# Side-chain replacements in a nanobody against a DUF3572 family protein

The target was a DUF3572 family protein from *Sphingorhabdus lutea*, possibly a single domain of it.

Target sequence: MTPDLIALQALAWIMSDTPRAERFLAMTGHSADSLRSAIADPSNLAAVINFLENYEPDLIACAEHMGINPMDLVSARHILDGSKNEEGYIC

Starting nanobody, numbered sequentially rather than by an antibody scheme: QVQLVESGGGLVQPRGSLRLSCAASGFIDDILFISWYRQAPGKEREMVSTIISSSGSTNYSDSVKGRFTISRDNAKNTVYLHMNSLKPEDTAVYYCNALAFGSTPWGQGTQVTVSS

Co-folded model of the target and the binder:
Amino acid sequence: MTPDLIALQALAWIMSDTPRAERFLAMTGHSADSLRSAIADPSNLAAVINFLENYEPDLIACAEHMGINPMDLVSARHILDGSKNEEGYIC
Amino acid sequence: QVQLVESGGGLVQPRGSLRLSCAASGFIDDILFISWYRQAPGKEREMVSTIISSSGSTNYSDSVKGRFTISRDNAKNTVYLHMNSLKPEDTAVYYCNALAFGSTPWGQGTQVTVSS
Repeated sequence: MTPDLIALQALAWIMSDTPRAERFLAMTGHSADSLRSAIADPSNLAAVINFLENYEPDLIACAEHMGINPMDLVSARHILDGSKNEEGYIC
Repeated sequence: QVQLVESGGGLVQPRGSLRLSCAASGFIDDILFISWYRQAPGKEREMVSTIISSSGSTNYSDSVKGRFTISRDNAKNTVYLHMNSLKPEDTAVYYCNALAFGSTPWGQGTQVTVSS
């Protein structure tokens, strides 16, 4: 599963529970409208997984819902962050 | 609210093709992205493809990349999954899902069977 697909599925899980969705928007600073345009950017997708990493019970629950290992979420976030910084990393 | 209706599933021969449709109705402008999932017998459900409403960007799982194409017809408010070079391991129930503000509706699933 590609990192983008992992992050999008995680976002769907976050948004499926209203209190969790509200916390996500508050912590990331997004409104509903800004989120719609933001999800096309890999760095904003990485922030989705960062939200889960900040509270391990959510990370585990999301991974169980997706049928993947919690470490797959963490790995996807690293790749998405690296995509944003890939220019500076490649010498 | 957003409602999704799936169609196009069926029985197909190996190396055949099939097009699934996911017709969206209601407040479709609230959709963030639409995804296709599948669940094979005895396996975990997996996301196979997504299309982001705002950019039209598409993503595919490694298992279907190069064989499946997701597309959207805005005039019909329909997302398609065009499946080519089908294999017996593609046999599954295929689900359409939309992430929309305020809800995450699912379709009821459509069976795709690739007989060997």

Every structure and outcome described here was computed, and none was confirmed by experiment.

## L32E

Replacing Leu32 in the binder's CDR1 with glutamate put the variant far behind the starting design in the prediction. The leucine had packed against target Arg36, whereas the variant could not be placed reliably on the target. A nearby arginine might seem to invite an acid, but this position probably needed nonpolar surface more than an opposite charge.

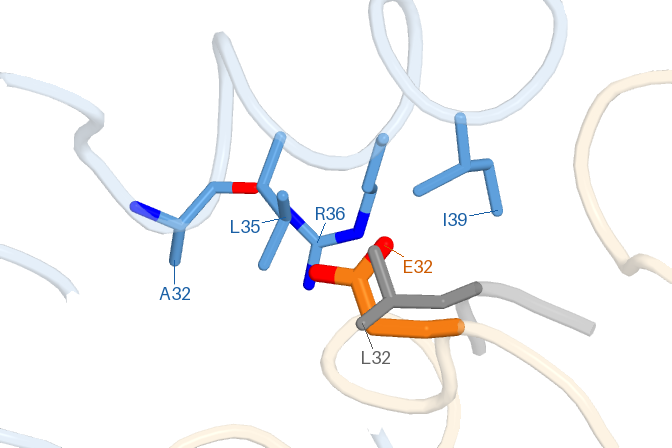
L32E beside target Ala32, Leu35, Arg36 and Ile39, with the old side chain in gray, the new one in orange and target residues in blue. Throughout, dashed lines are the polar contacts of just the one model drawn; the text goes by what most predictions agree on, which may be fewer bonds.

## S55D

The CDR2 replacement S55D left the ranking essentially unchanged. Serine and aspartate both merely grazed target Ala40, so the added charge apparently had little to gain or disturb. The starting design remained the current lead.

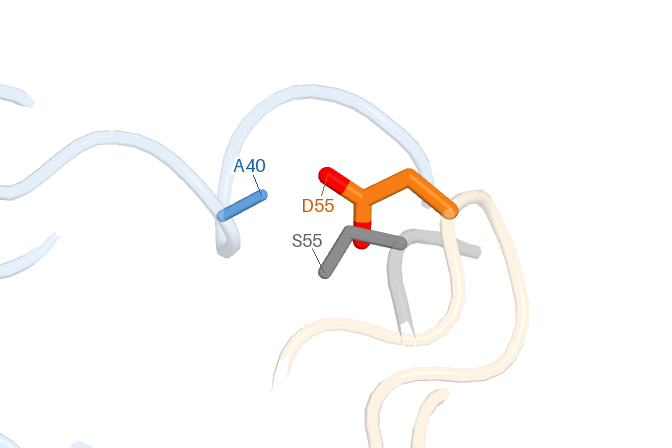
S55D near target Ala40.

## F101N

With asparagine in place of Phe101 in CDR3, the variant ranked lower. The ring had rested on target Met15 and Ala32, and without it the binding arrangement became uncertain. A small polar amide was probably a poor partner for these nonpolar side chains.

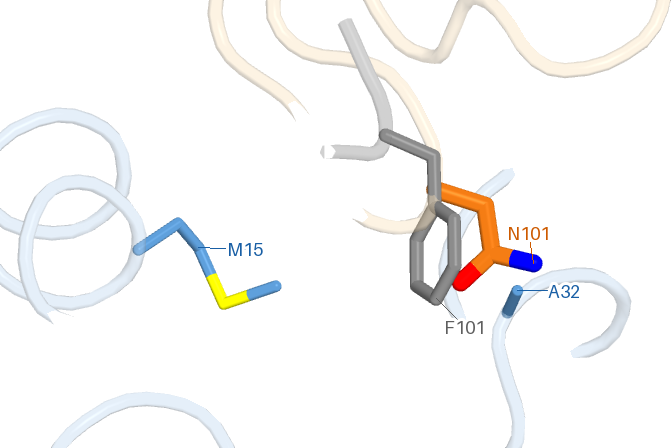
F101N with target Met15 and Ala32.

## F33L

F33L, in CDR1, was expected to give a weaker binder. Phe33 had packed against target Leu8, and the leucine variant yielded no dependable model of the complex. Both residues are hydrophobic, which suggests that the ring's size or flat shape mattered as well.

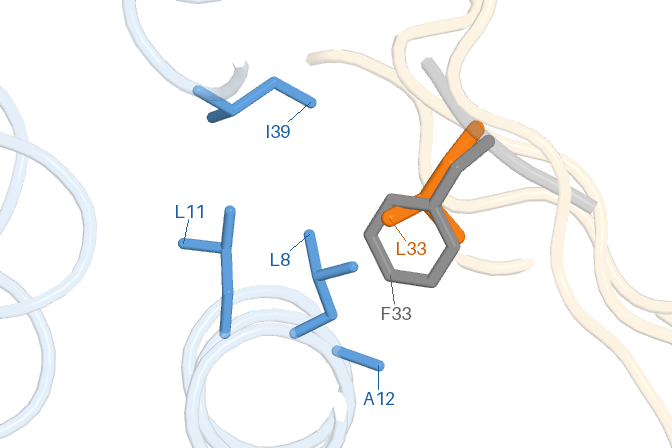
F33L among target Leu8, Leu11, Ala12 and Ile39.

## N59W

Tryptophan at CDR2 position 59 came out far behind in the prediction. Asn59 had lain against Asp4 and Leu5, near the target's amino terminus, but the variant found no convincing orientation. The rigid, bulky indole may have been hard to fit there, and it offered no charge to complement the aspartate.

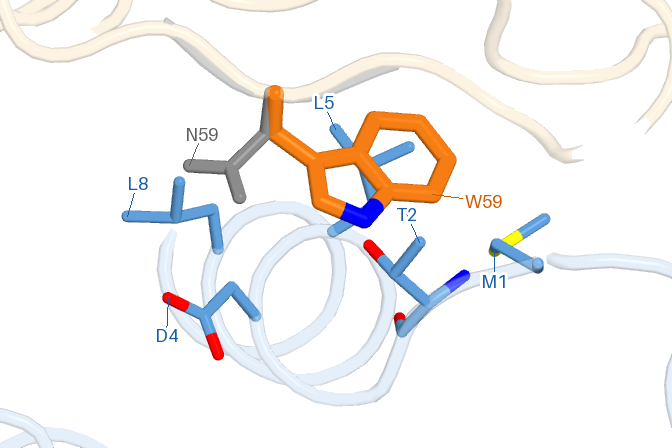
N59W, laid onto the earlier design's pose, with target Met1, Thr2, Asp4, Leu5 and Leu8.

## L99W

The variant carrying L99W in CDR3 ranked much lower than the current lead. Leu99 had nestled against Leu11, Ala12 and Met15 on a target helix. With tryptophan the docking was no longer well defined, plausibly because a space suited to leucine could not take a double ring.

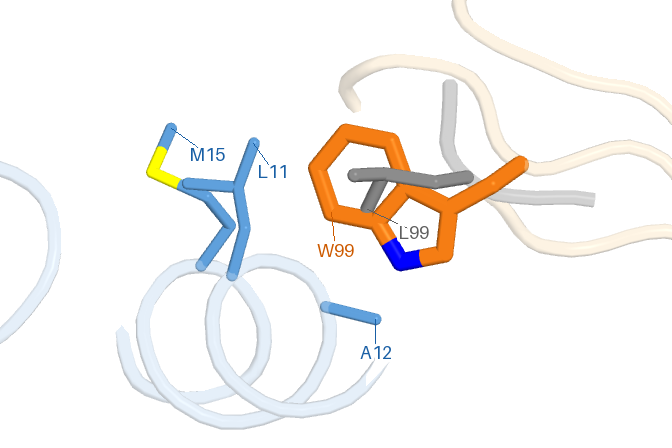
L99W against target Leu11, Ala12 and Met15.

## D29E

Lengthening CDR1 Asp29 to glutamate made no appreciable difference to the prediction. Either acid only brushed target Arg36, so the extra methylene brought no firm pairing. Binder Ser54 picked up packing against that arginine, but without evident benefit, and the replacement was not kept.

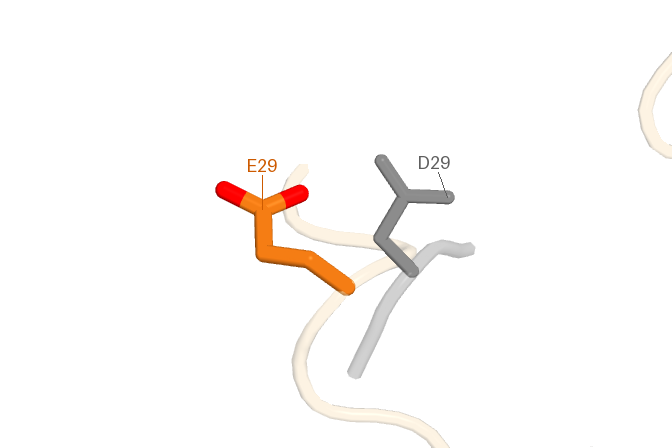
D29E, with no target residue close enough to be drawn.

## S54P

Proline in place of Ser54 in CDR2 was expected to make a much weaker binder. The serine had formed a hydrogen bond to the backbone of target Arg36, and the variant's position on the target was left in doubt. Proline has neither a hydroxyl nor a backbone NH, and it restricts loop shape, so lost bonding or a distorted loop could have been responsible.

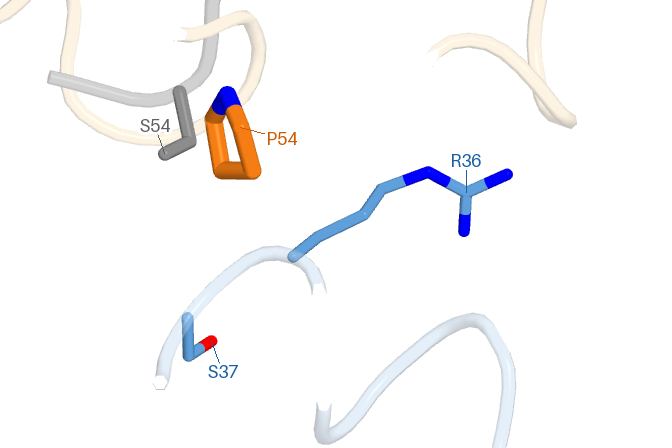
S54P next to target Arg36 and Ser37.

## L99Y

A different aromatic replacement in CDR3, L99Y, came out behind in the prediction, though by less than tryptophan had. Leucine's fit against target Leu11, Ala12 and Met15 again gave way to an unreliable model. Together, the two variants suggested that this patch preferred a compact aliphatic side chain to a large ring.

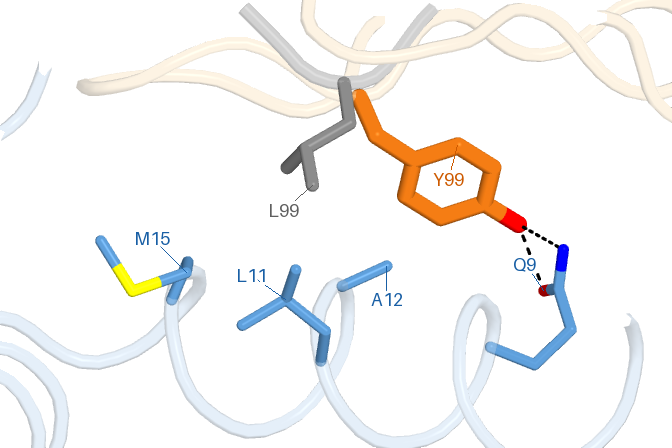
L99Y with target Gln9, Leu11, Ala12 and Met15.

## I52A

Trimming CDR2 Ile52 to alanine sent the variant far down the ranking. The isoleucine had bridged target Leu8 and Ile39, which are distant in sequence but neighbors at the interface. No trustworthy complex emerged with alanine, whose methyl group was presumably too short to fill that hydrophobic space.

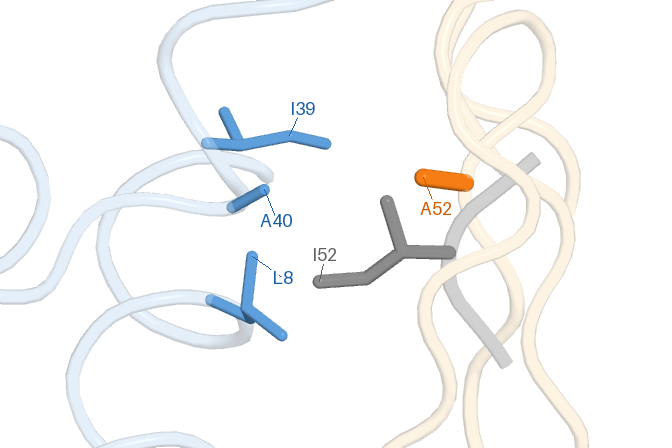
I52A near target Leu8, Ile39 and Ala40.

## F101I

The CDR3 variant F101I ranked about level with the current lead. Isoleucine kept the packing on target Ala32 but not on Met15, while binder Ser54 gained contact with target Arg36. Set beside the asparagine result, this implied that a nonpolar side chain sufficed in this background, even without a ring. The starting design, with Phe101, was retained.

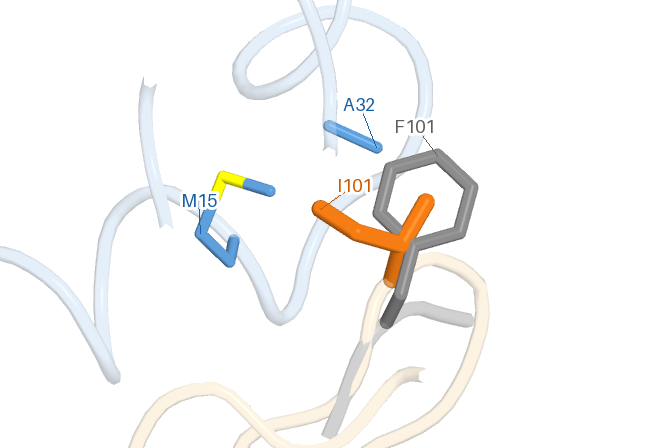
F101I with target Met15 and Ala32.

## N59R

Arginine at CDR2 position 59 came out ahead in the prediction. It preserved asparagine's packing against target Asp4 and Leu5, and added a salt bridge to Asp4 and a hydrogen bond to the backbone of Ala40. Binder Phe33 also gained contact with target Ile39.

Unlike tryptophan, arginine carries a positive, hydrogen-bonding tip on a flexible stem, which probably let it reach both polar partners without crowding. The N59R variant became the current lead.

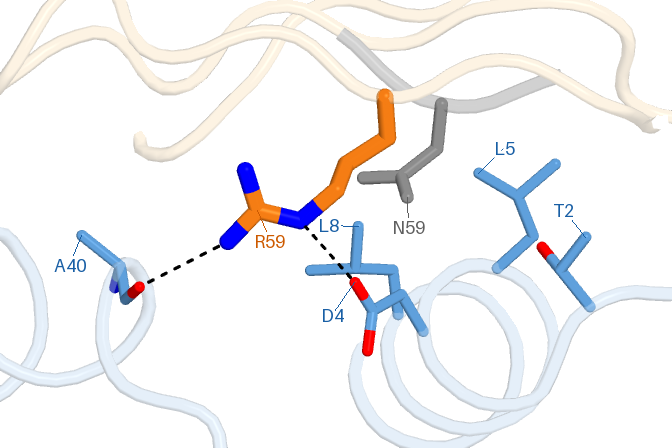
N59R among target Thr2, Asp4, Leu5, Leu8 and Ala40.

## L32S

Introducing L32S into CDR1 of the new lead gave a variant expected to bind more weakly. In the lead, Leu32 packed against target Leu35, Arg36 and Ile39, but serine reached only Arg36. Binder Phe101 also lost its contact with target Leu35. As with glutamate, a polar residue seemed unable to stand in for leucine's hydrophobic bulk.

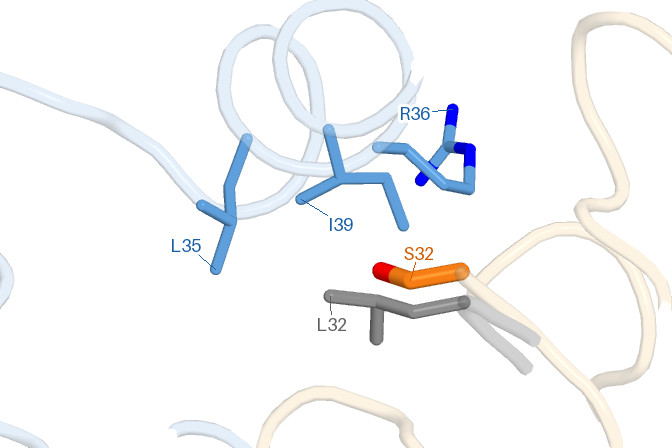
L32S beside target Leu35, Arg36 and Ile39.

## D29E with Arg59 present

Repeating D29E in this background again produced a virtual tie. CDR1 residue 29 now formed a hydrogen bond to target Arg36 through its own backbone, whichever acid was present. A main-chain bond need not depend on side-chain length, which would explain the indifference. Asp29 stayed.

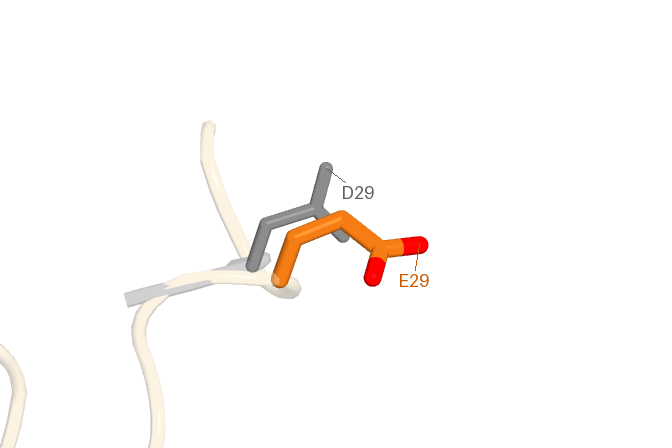
D29E in the Arg59 background, with no target residue near enough to show.

## L32F

Phenylalanine at CDR1 position 32 came out far ahead in the prediction. The ring retained leucine's contacts with target Leu35, Arg36 and Ile39 and extended to Met15 and Ala32. It probably filled a broad, mostly nonpolar surface that leucine had only partly covered.

The surrounding contacts shifted too. The backbone hydrogen bond to target Arg36 passed from binder Asp29 to Asp30. Binder Phe101 left target Ala32 and Leu35 and gained Ala21, while binder Gly102 formed a main-chain hydrogen bond with the backbone of target Met15. The variant, now carrying L32F and N59R, became the current lead.

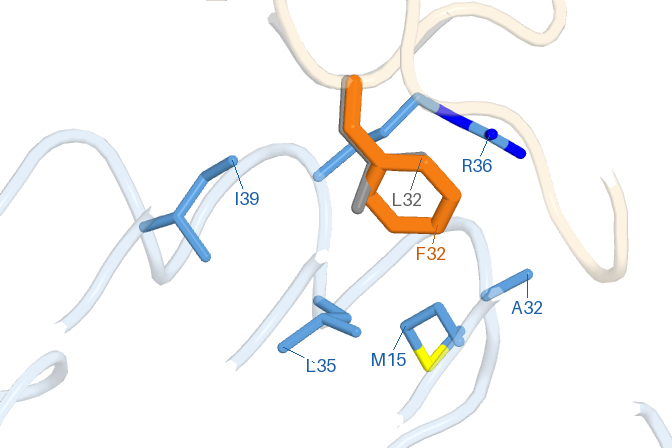
L32F against target Met15, Ala32, Leu35, Arg36 and Ile39.

## F32G

Removing that side chain with F32G dropped the variant far below the current lead. Where the ring had covered target Met15, Ala32, Leu35, Arg36 and Ile39, glycine made only glancing contact with Arg36 and Ile39. Added loop flexibility may have contributed, but all the replacements at this position pointed to a need for a large hydrophobic group.

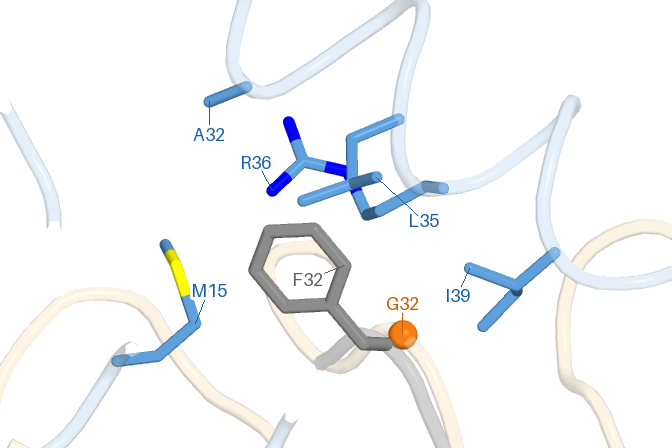
F32G with target Met15, Ala32, Leu35, Arg36 and Ile39.

## F101I with Phe32 and Arg59 present

This time the CDR3 replacement F101I ranked lower. In the current lead, Phe101 packed against target Met15, Thr18, Ala21 and Leu25, whereas isoleucine contacted only Ala32. The binder also lost the Asp30 backbone bond to Arg36, the Gly102 backbone bond to Met15, and the packing of Phe32 on Met15.

The ring had apparently become more valuable after moving to a new patch, so a replacement that was neutral earlier now carried a cost. Phe101 was kept.

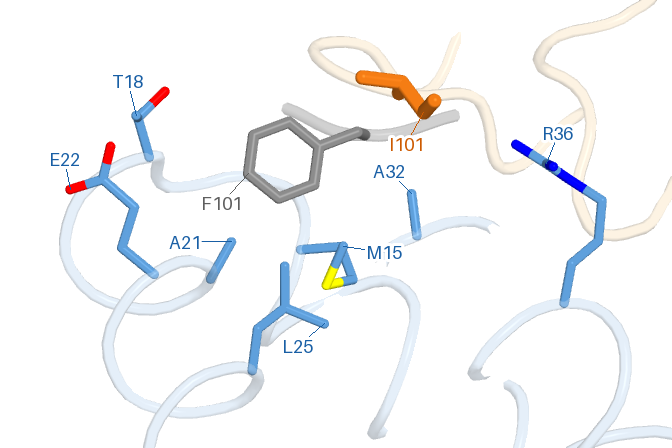
F101I in the Phe32 and Arg59 background, with target Met15, Thr18, Ala21, Glu22, Leu25, Ala32 and Arg36.

## T104Q

Exchanging CDR3 Thr104 for glutamine was expected to give a stronger binder. Threonine had packed against target Ser16, while glutamine lay against Ala12 and formed a hydrogen bond to its backbone. The longer side chain probably brought its amide within reach of the helix's main chain.

Elsewhere, the backbone of binder Ile31 gained a hydrogen bond to target Arg36, although Phe101 lost contact with target Ala21 and Gly102 lost its bond to Met15. The balance was favorable, and T104Q was carried into the current lead.

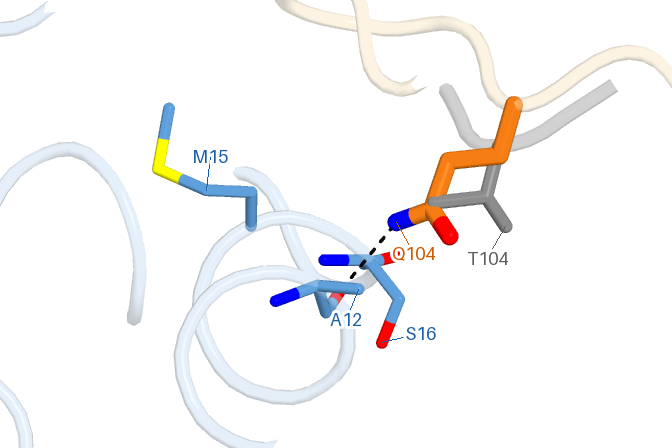
T104Q alongside target Ala12, Met15 and Ser16.

## A100L

Enlarging CDR3 Ala100 to leucine moved the variant neither ahead nor behind to any real degree. Alanine had made no consistent contact, and leucine only skimmed target Met15. Binder Phe101 gained packing on target Thr18 and Ala21, and Gly102 recovered its bond to Met15. In exchange, the binder lost the Ile31 bond to Arg36, the Gln104 bond to Ala12, and the packing of Ile52 on Leu8. These shifts may have cancelled out, and the replacement was not adopted.

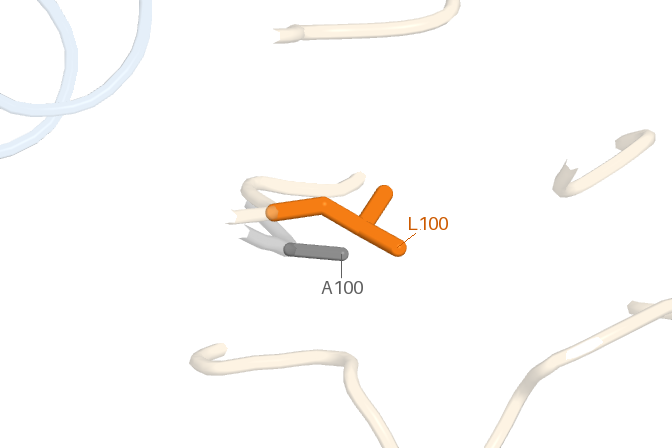
A100L, with no target residue within drawing distance.

## The resulting design

The best design combined L32F, N59R and T104Q. It ranked far higher than the starting nanobody, and its interface was predicted with confidence.

Final sequence: QVQLVESGGGLVQPRGSLRLSCAASGFIDDIFFISWYRQAPGKEREMVSTIISSSGSTRYSDSVKGRFTISRDNAKNTVYLHMNSLKPEDTAVYYCNALAFGSQPWGQGTQVTVSS

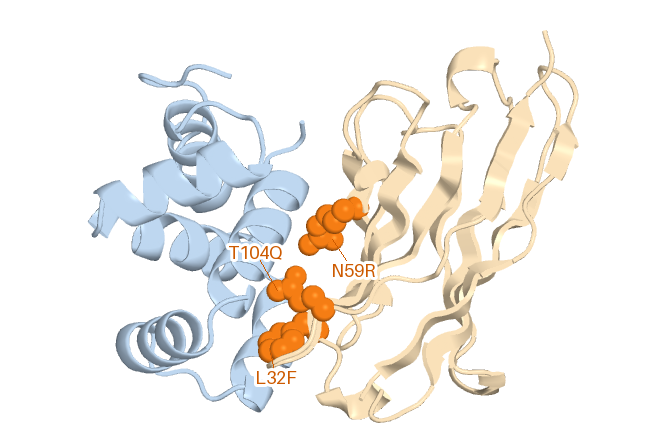
The whole final complex, with the target in pale blue, the binder in pale orange and the side chains that differ from the start as orange spheres.

## What this target wants from a binder

The predictions favored close-fitting hydrophobic side chains against the target's helices. Binder position 32 did best with phenylalanine, spanning target Met15, Ala32, Leu35, Arg36 and Ile39. Position 33 preferred phenylalanine to leucine against Leu8, and position 52 needed more bulk than alanine to cover Leu8 and Ile39. Position 99 favored leucine against Leu11, Ala12 and Met15. Position 101 called for a nonpolar residue, preferably phenylalanine once Phe32 was present, and its ring finished against Met15 and Leu25. Binder Met47 and Thr50 also packed on the target but were never varied.

Polar groups were favored where they reached a definite partner. Binder Arg59 paired with target Asp4 and the Ala40 backbone, Gln104 with the Ala12 backbone, and Ser54 with the Arg36 backbone. The main chain of binder Asp30 and Ile31 also bonded to Arg36. The replacements tried at the fringe, at positions 29, 55 and 100, made little difference.

The predictions argued against polar residues or glycine at binder position 32, asparagine at 101, smaller side chains at 33 and 52, large aromatic rings at 99, tryptophan at 59 and proline at 54. Added bulk was favored only where the target appeared to offer both room and matching chemistry.